Substitutions in a minibinder against the DeaD helicase C-terminal domain

The target was the helicase C-terminal domain of the ATP-dependent RNA helicase DeaD from Mycobacterium tuberculosis.

Target sequence: NISQSYIQVARKMDALTRVLEVEPFEAMIVFVRTKQATEEIAEKLRARGFSAAAISGDVPQAQRERTITALRDGDIDILVATDVAARGLDVERISHVLNYDIPHDTESYVHRIGRTGRAGRSGAALIFVSPRELHLLKAIEKATRQTLTEAQLPTVEDVN

Starting minibinder sequence: HNPYAGLTPEERARKAKETEDAIRDLQDYIDGVKKHLGKIKNMLANTPQGDIAERKELKEIIAGIQLYIGDVEEEKRKAEEKLALVKQ

Folding the sequences together gives this model.
């Protein structure tokens, strides 16, 4: 069972750090549009003290396997990935999927949220939606016949 | 002015490859959104003319996705400008 929500955001990186500071999670996968963004976002998260790593299609298979093992074992808690790199990923610890960049279509969305809620566990899926991305979100809702719950970004008071 | 002017040949080649990869990834994403847009347009085409509210909603979704595609295309264009500077 996977809860599905979205947050309307102005600045995605700020929103990501605020969510991570408040939301209780075991392990999280963060989906982004480009291979370059996986490294940039993972580096920014590490600079803020989060245990994060990136995977993309350019990462050698041996390194990919080490990163996935580290996620499974709890040596890292946040994996930043592209759709291609996350295909077939089966890690029970993943309690949360965060769509940092809204998926381009319904198939991508369903694949992404399927990375959590595995082996009988519950999961949470969240989409960051900028004002221009709202209509793509509506298209995904119509195609999946699912209603996503609007969540609110934690405020400065919540993060204190 | 060129913020990449101080790169060694090796650093320049690496930066160029990273930027080329980003441009390709953005194009792949744009292509995917355009394909999804096509499916929404087909949905509209198959919606009865008498279903005024549904047709209006689909038309708004189509227009909004077209604007979003434009935003991502602008992001790609900026990456192309960066690539030109990296290769100078």
């Amino acid at each position: 069972n996977i809860s599905q929500s979205y947050i309307q955001v102005a600045r995605k990186m700020d929103a990501l750090t605020r969510v991570l500071e408040v939301e209780p999670f075991e392990a999280m996968i963060v989906f982004v549009r480009t291979k370059q963004a996986t490294e940039e976002i993972a580096e920014k998260l590490r600079a803020r003290g989060f245990s994060a790593a990136a995977i993309s299609g350019d990462v050698p298979q041996a390194q990919r396997e080490r990163t996935i093992t580290a996620l499974r074992d709890g040596d890292i808690d946040i994996l930043v990935a592209t759709d291609v790199a996350a295909r077939g990923l089966d890690v029970e610890r993943i309690s949360h999927v965060l769509n940092y960049d809204i998926p381009h279509d319904t198939e991508s969305y369903v694949h992404r949220i399927g990375r959590t809620g595995r082996a009988g566990r519950s999961g949470a899926a969240l989409i960051f939606v900028s004002p221009r991305e709202l209509h793509l979100l509506k298209a995904i809702e119509k195609a999946t016949r699912q209603t996503l719950t609007e969540a609110q970004l934690p405020t400065v008071e919540d993060v204190n | 002015h060129n913020p990449y002017a101080g790169l060694t040949p090796e650093e320049r080649a690496r930066k160029a490859k990273e930027t080329e990869d980003a441009i390709r990834d953005l194009q792949d994403y744009i292509d995917g959104v355009k394909k999804h847009l096509g499916k929404i347009k087909n949905m509209l085409a198959n919606t009865p003319q008498g279903d005024i509210a549904e047709r209006k909603e689909l038309k708004e979704i189509i227009a909004g996705i077209q604007l979003y595609i434009g935003d991502v295309e602008e992001e790609k264009r900026k990456a192309e400008e960066k690539l030109a500077l990296v290769k100078q």

All structures and outcomes described here are computed predictions, and none has been tested by experiment.

The first round changed the binder's Asp25 to Glu and Ile61 to Gln, and computed binding went down. Asp25, in helix 1, had packed against target Thr34 and Lys35, making a backbone hydrogen bond and a salt bridge with the lysine. The longer Glu lost the salt bridge, although binder Asp21 gained one to the same lysine. In helix 2, Ile61 had rested on target Lys138, Ala139 and Lys142, whereas the polar Gln retained only Ala139. Either substitution could have been responsible, and the starting design remained the parent sequence.

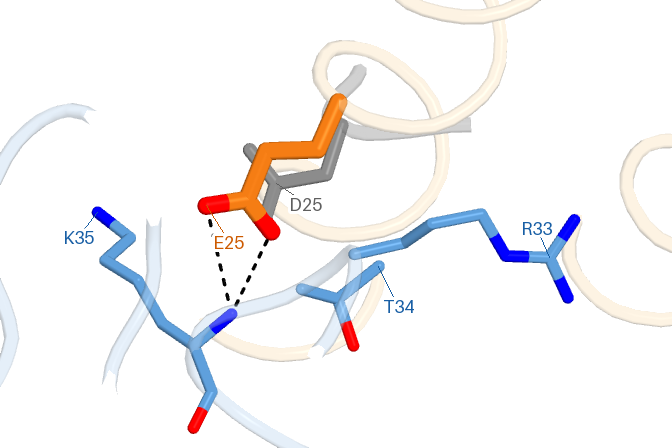
Asp25 to Glu near target Arg33, Thr34 and Lys35, with the old side chain in gray, the new one in orange and the target's residues in blue. These views use one predicted model apiece and draw its polar contacts as dashes; only those that persist from model to model count as bonds in the text.

The second round changed Asp25 to Gly, and predicted affinity was lower. With no side chain, the position gave up its packing, hydrogen bond and salt bridge, and only grazed target Arg33 and Thr34. Those losses probably explained the result, though glycine also tends to destabilize a helix.

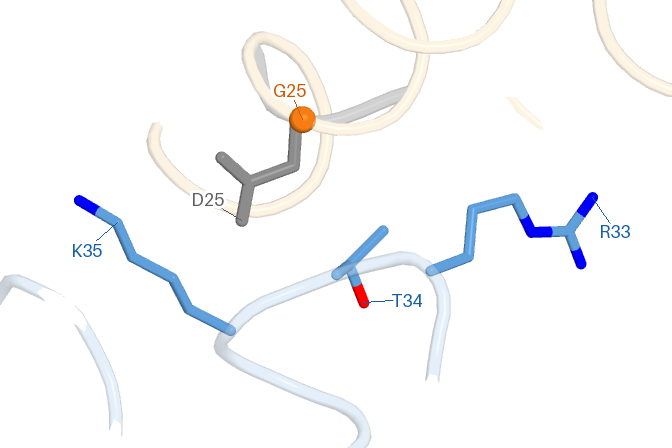
Asp25 to Gly beside target Arg33, Thr34 and Lys35.

The third round combined Ala22 to Leu with Ile65 to Val, and predicted affinity rose. In helix 1, Ala22 had touched target Gln36, while the larger Leu lay against Thr34. In helix 2, the smaller Val kept the contacts of Ile65 with target His135 and Leu136, and binder Val33 now reached Leu136 too. A closer nonpolar fit may have outweighed the loss of Asp25's salt bridge and Asp21's packing, both with target Lys35. Neither substitution could be credited separately, and both entered the parent sequence.

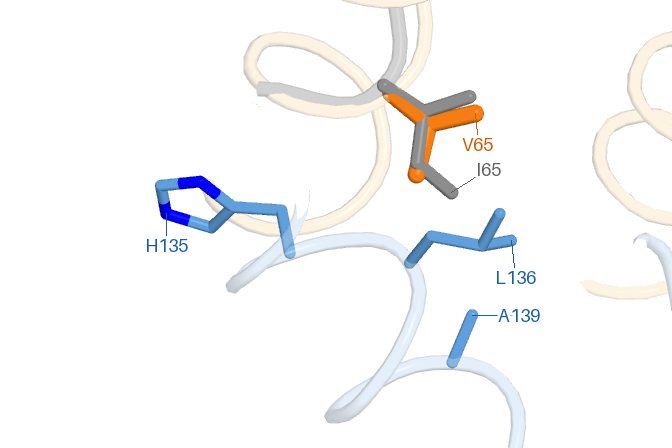
Ile65 to Val with target His135, Leu136 and Ala139.

In the fourth round, Gly64 to Ser made computed binding go down sharply. This helix 2 glycine had scarcely met target His135. Ser packed against the histidine and hydrogen-bonded to it, but binder Val65 lost its own contact with His135, and binder Leu58 lost target Lys142. A side chain here seemed to disturb the seating of the helix, at a cost that the new hydrogen bond did not repay.

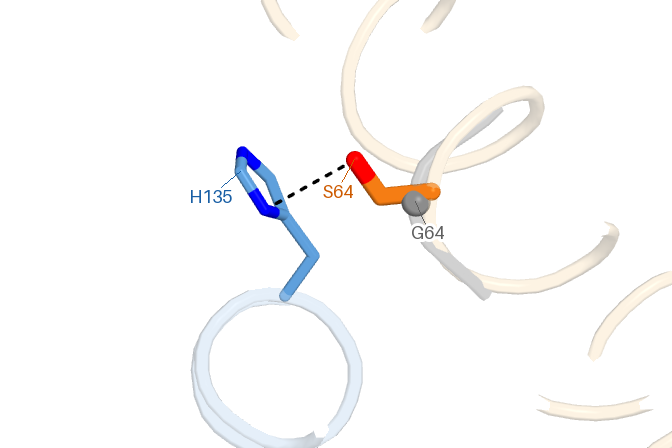
Gly64 to Ser next to target His135.

The fifth round replaced Asp25 with Trp, and the design was expected to be a much weaker binder. Trp packed on target Arg33 and Thr34 and hydrogen-bonded to the backbone of Arg33 instead of Lys35. Around it, binder Lys17 lost its salt bridge to target Asp58, Leu22 left target Thr34, and Tyr29 left target Arg33. The bulky ring apparently displaced its neighbours from a site better suited to a short acidic group.

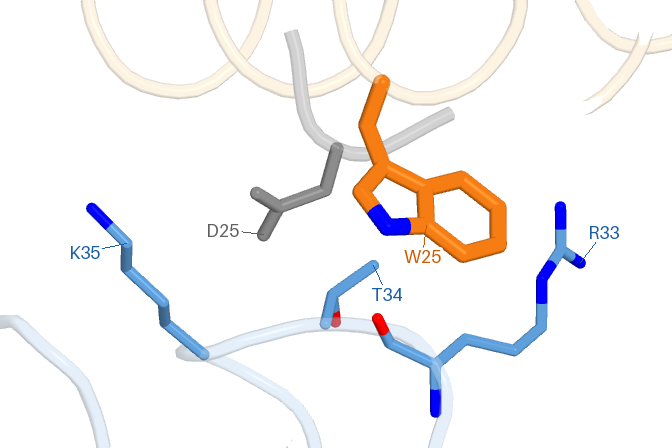
Asp25 to Trp alongside target Arg33, Thr34 and Lys35.

Glu60 to Ile, in the sixth round, left predicted affinity about the same. Both side chains only brushed target His135 from helix 2, so exchanging a charge for a hydrophobic group had little to act on. The parent sequence was retained.

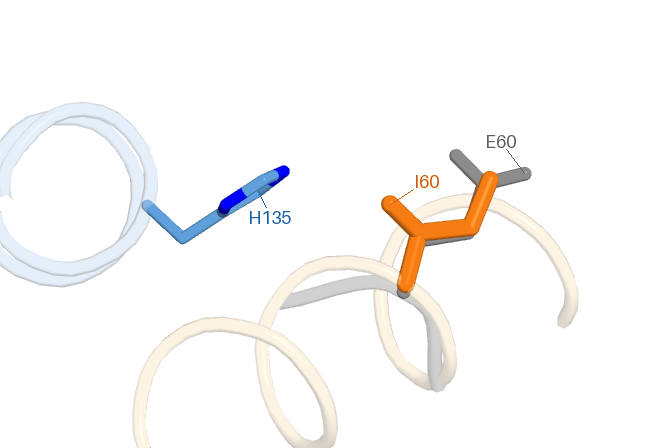
Glu60 to Ile near target His135.

The seventh round paired Asp25 to Leu with Tyr29 to Asn, and predicted affinity fell steeply. Leu still touched target Thr34, but its hydrocarbon side chain could not hydrogen-bond to the Lys35 backbone. Tyr29, further along helix 1, had packed against target Arg33 and His104 and hydrogen-bonded to the backbone of Ile102, while the short Asn hardly reached His104. Binder Lys17 and Leu22 also lost their partners. Helix 1 had probably lost much of its hold on the target's loops, though the damage could not be divided between the substitutions.

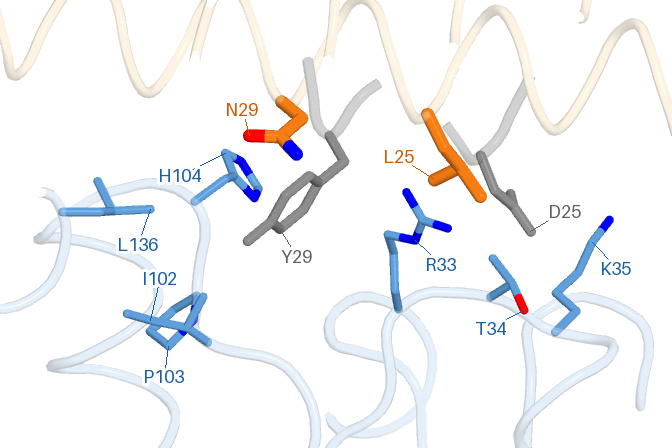
Tyr29 to Asn and Asp25 to Leu, with target Arg33, Thr34, Lys35, Ile102 and His104 among the residues drawn.

In the eighth round, Leu22 to Asn was neither superior nor inferior by the score. Asn exchanged the leucine's packing on target Thr34 for a hydrogen bond to it, and also lay against Gln36. Threonine offers both a methyl and a hydroxyl group, which may be why either kind of partner served. Leu stayed in the parent sequence.

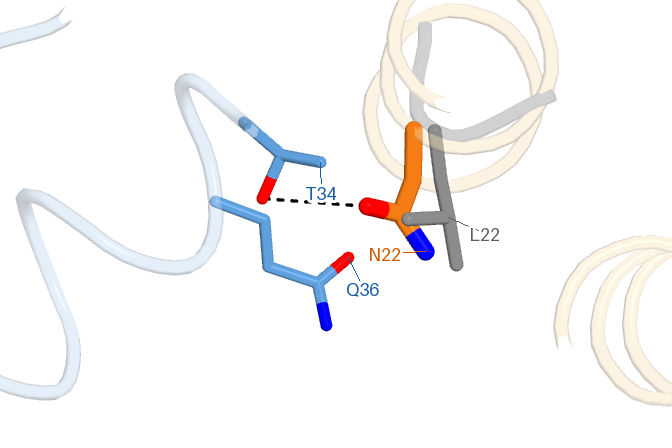
Leu22 to Asn with target Thr34 and Gln36.

The ninth round changed Glu60 to Ala, and computed binding hardly moved. Like Glu and Ile, Ala made only glancing contact with target His135, which suggested that this position lay at the fringe of the interface.

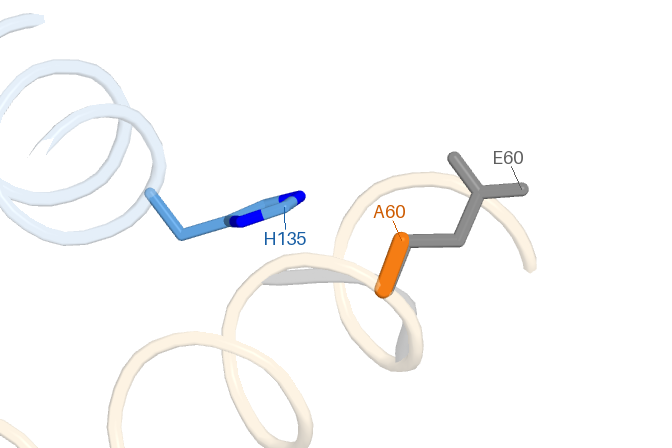
Glu60 to Ala near target His135.

The tenth round introduced Lys17 to Pro and Asp21 to Asn, both in helix 1, with little change in predicted affinity. Pro gave up the lysine's salt bridge to target Asp58. Asn, however, replaced the like-charge approach of Asp21 to Asp58 with a hydrogen bond and packed on target Lys35, while binder Asp25 recovered its salt bridge to that lysine. Gains and losses may have cancelled, and the pair was not carried forward.

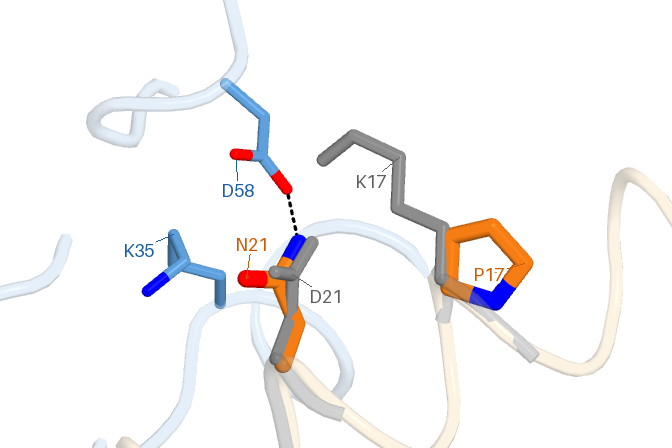
Asp21 to Asn and Lys17 to Pro beside target Lys35 and Asp58.

With Gly64 to Ala in the eleventh round, the design was inferior by the score. The added methyl group pressed on target His135, while binder Leu58 lost target Lys142 and binder Asp71 lost its packing on target Arg132. Alanine normally suits a helix better than glycine, so the penalty pointed to a shortage of room at the interface.

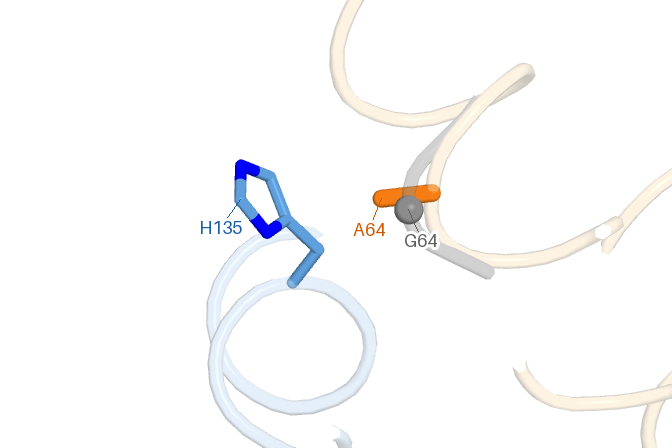
Gly64 to Ala next to target His135.

The twelfth round changed Asp21 to Glu, and predicted affinity held roughly level. The longer acid formed a salt bridge with target Lys35 but remained close to the like charge of target Asp58. Meanwhile binder Lys17 lost its bridge to Asp58, and Leu58 lost target Lys142. One ion pair had in effect been traded for another, and Asp21 was kept.

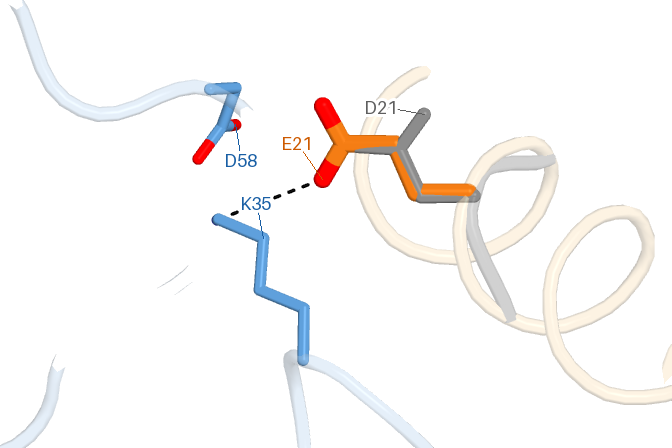
Asp21 to Glu with target Lys35 and Asp58.

The thirteenth round combined Gly32 to Ser with Gly64 to Gln, giving a design expected to be a weaker binder. Where the glycines had made only faint contact, Ser32 in helix 1 packed on target His104 and Gln64 on target His135. Binder Tyr68, a helical turn beyond position 64, lost its hydrogen bond to target Glu133. The result agreed with the earlier penalties for filling position 64, but the share of Ser32 was unknown.

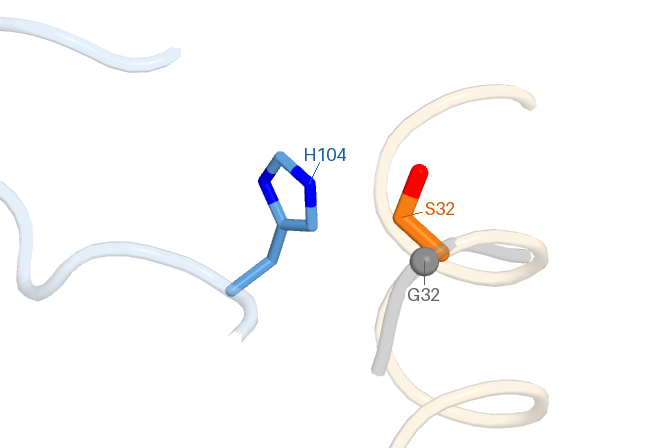
Gly32 to Ser beside target His104.

In the fourteenth round, Asp25 to Asn and Tyr68 to Asn together gave a far lower predicted affinity. Although similar in shape to Asp, the neutral Asn25 lost the hydrogen bond to the target Lys35 backbone, which an acidic group is well suited to accept. Tyr68 had stretched from helix 2 across target Arg132, Glu133 and Leu136, hydrogen-bonding to Glu133, whereas Asn68 reached only Leu136. Each helix thus lost contacts, and both substitutions may have contributed.

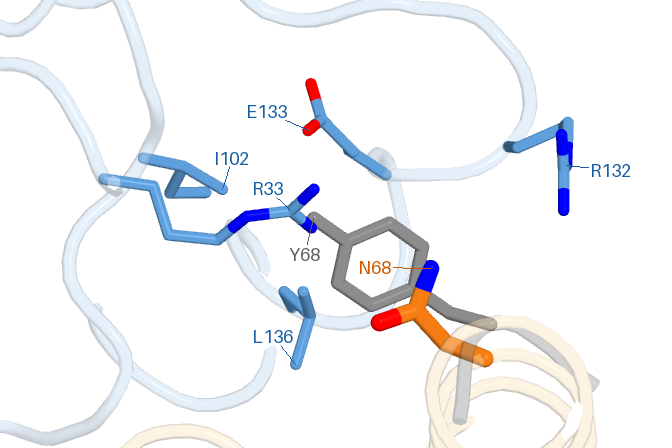
Tyr68 to Asn with target Arg33, Ile102, Arg132, Glu133 and Leu136.

The fifteenth round made two helix 2 substitutions, Leu58 to Phe and Asp71 to Asn, and computed binding was essentially unchanged. Phe packed on target Lys142 as Leu had done. Asn stayed against target Arg132 but could not form the aspartate's salt bridge. That bridge seemed to be worth little, unless Phe had compensated for it. Neither substitution was kept.

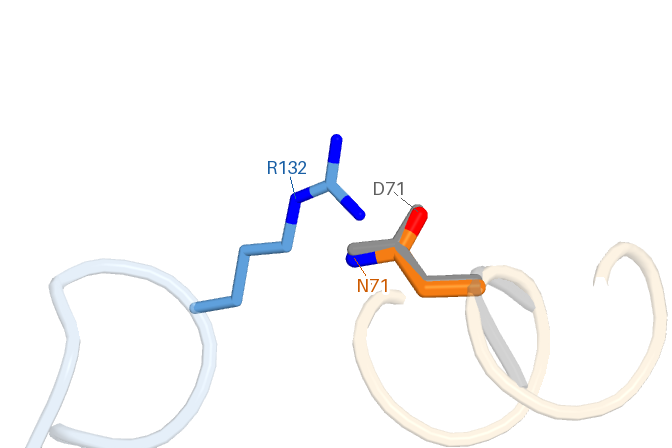
Asp71 to Asn beside target Arg132.

The sixteenth round changed His36 to Phe, and computed binding went up. From helix 1, His36 had touched target Asp105 and Ala139. Phe kept these contacts and extended to Thr106, Leu136, Ile140 and Ala143, although binder Leu58 lost target Lys142. This largely nonpolar patch of the target probably suited a hydrophobic ring better than a polar imidazole, which is costly to strip of water. Phe36 joined the parent sequence.

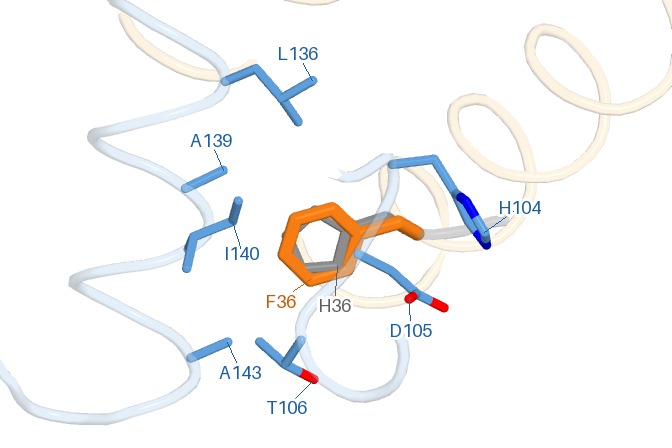
His36 to Phe among target His104, Asp105, Thr106, Leu136, Ala139, Ile140 and Ala143.

In the seventeenth round, Glu54 to Gly made no real difference to predicted affinity. The salt bridge from this helix 2 position to target Lys142 disappeared, and binder Leu58 replaced Ile61 in packing against that lysine. Binder Glu57 still paired with Lys142, which may have made Glu54 redundant. The parent sequence stayed as it was.

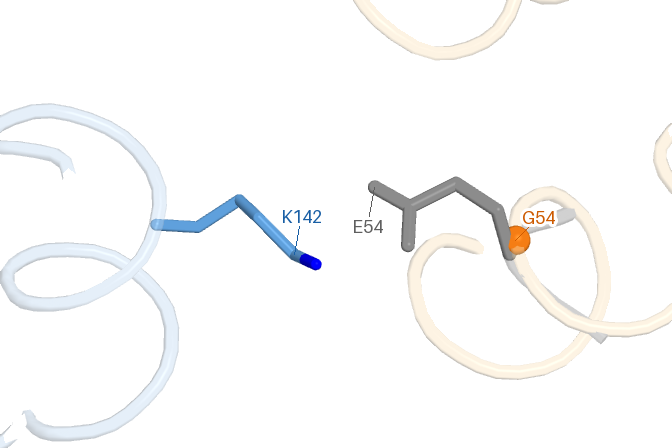
Glu54 to Gly near target Lys142.

The best design came from the sixteenth round and carried Ala22 to Leu, His36 to Phe and Ile65 to Val. Its predicted affinity was far higher than that of the starting design, and its interface was modelled with confidence.

Final minibinder sequence: HNPYAGLTPEERARKAKETEDLIRDLQDYIDGVKKFLGKIKNMLANTPQGDIAERKELKEIIAGVQLYIGDVEEEKRKAEEKLALVKQ

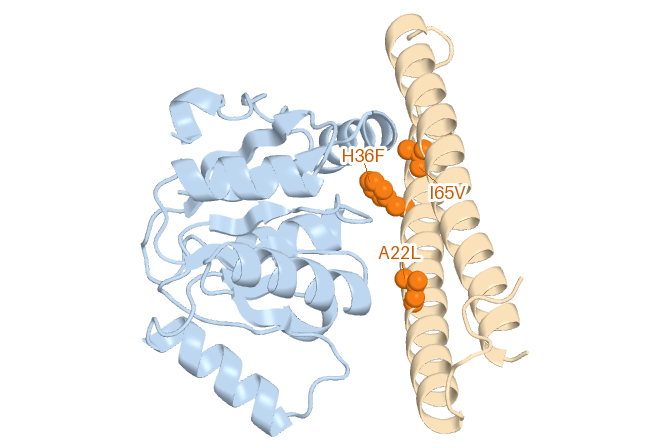
The whole final complex, with the target in pale blue, the binder in pale orange and the side chains that differ from the start as orange spheres.

Overall, the predictions favored a hydrophobic centre, with binder Phe36 on the target patch around Leu136, Ala139, Ile140 and Ala143, and with Val33, Ile61 and Val65 packed nearby. They favored a short acid at binder position 25, hydrogen-bonded to the target Lys35 backbone, since every design that replaced it fared worse. Tyrosines at binder positions 29 and 68 combined broad packing with hydrogen bonds to target Ile102 and Glu133, respectively, and appeared worth keeping, although each was only replaced together with Asp25.

The predictions also favored glycine at binder position 64, facing target His135, where even a small side chain was penalized. Position 22 accepted Leu or Asn, position 60 was indifferent to the residues tried, and the outer salt bridges from binder Lys17, Glu54 and Asp71 seemed individually dispensable. The changes to avoid were filling position 64, replacing Asp25, especially with a bulky ring, and probably shortening either tyrosine.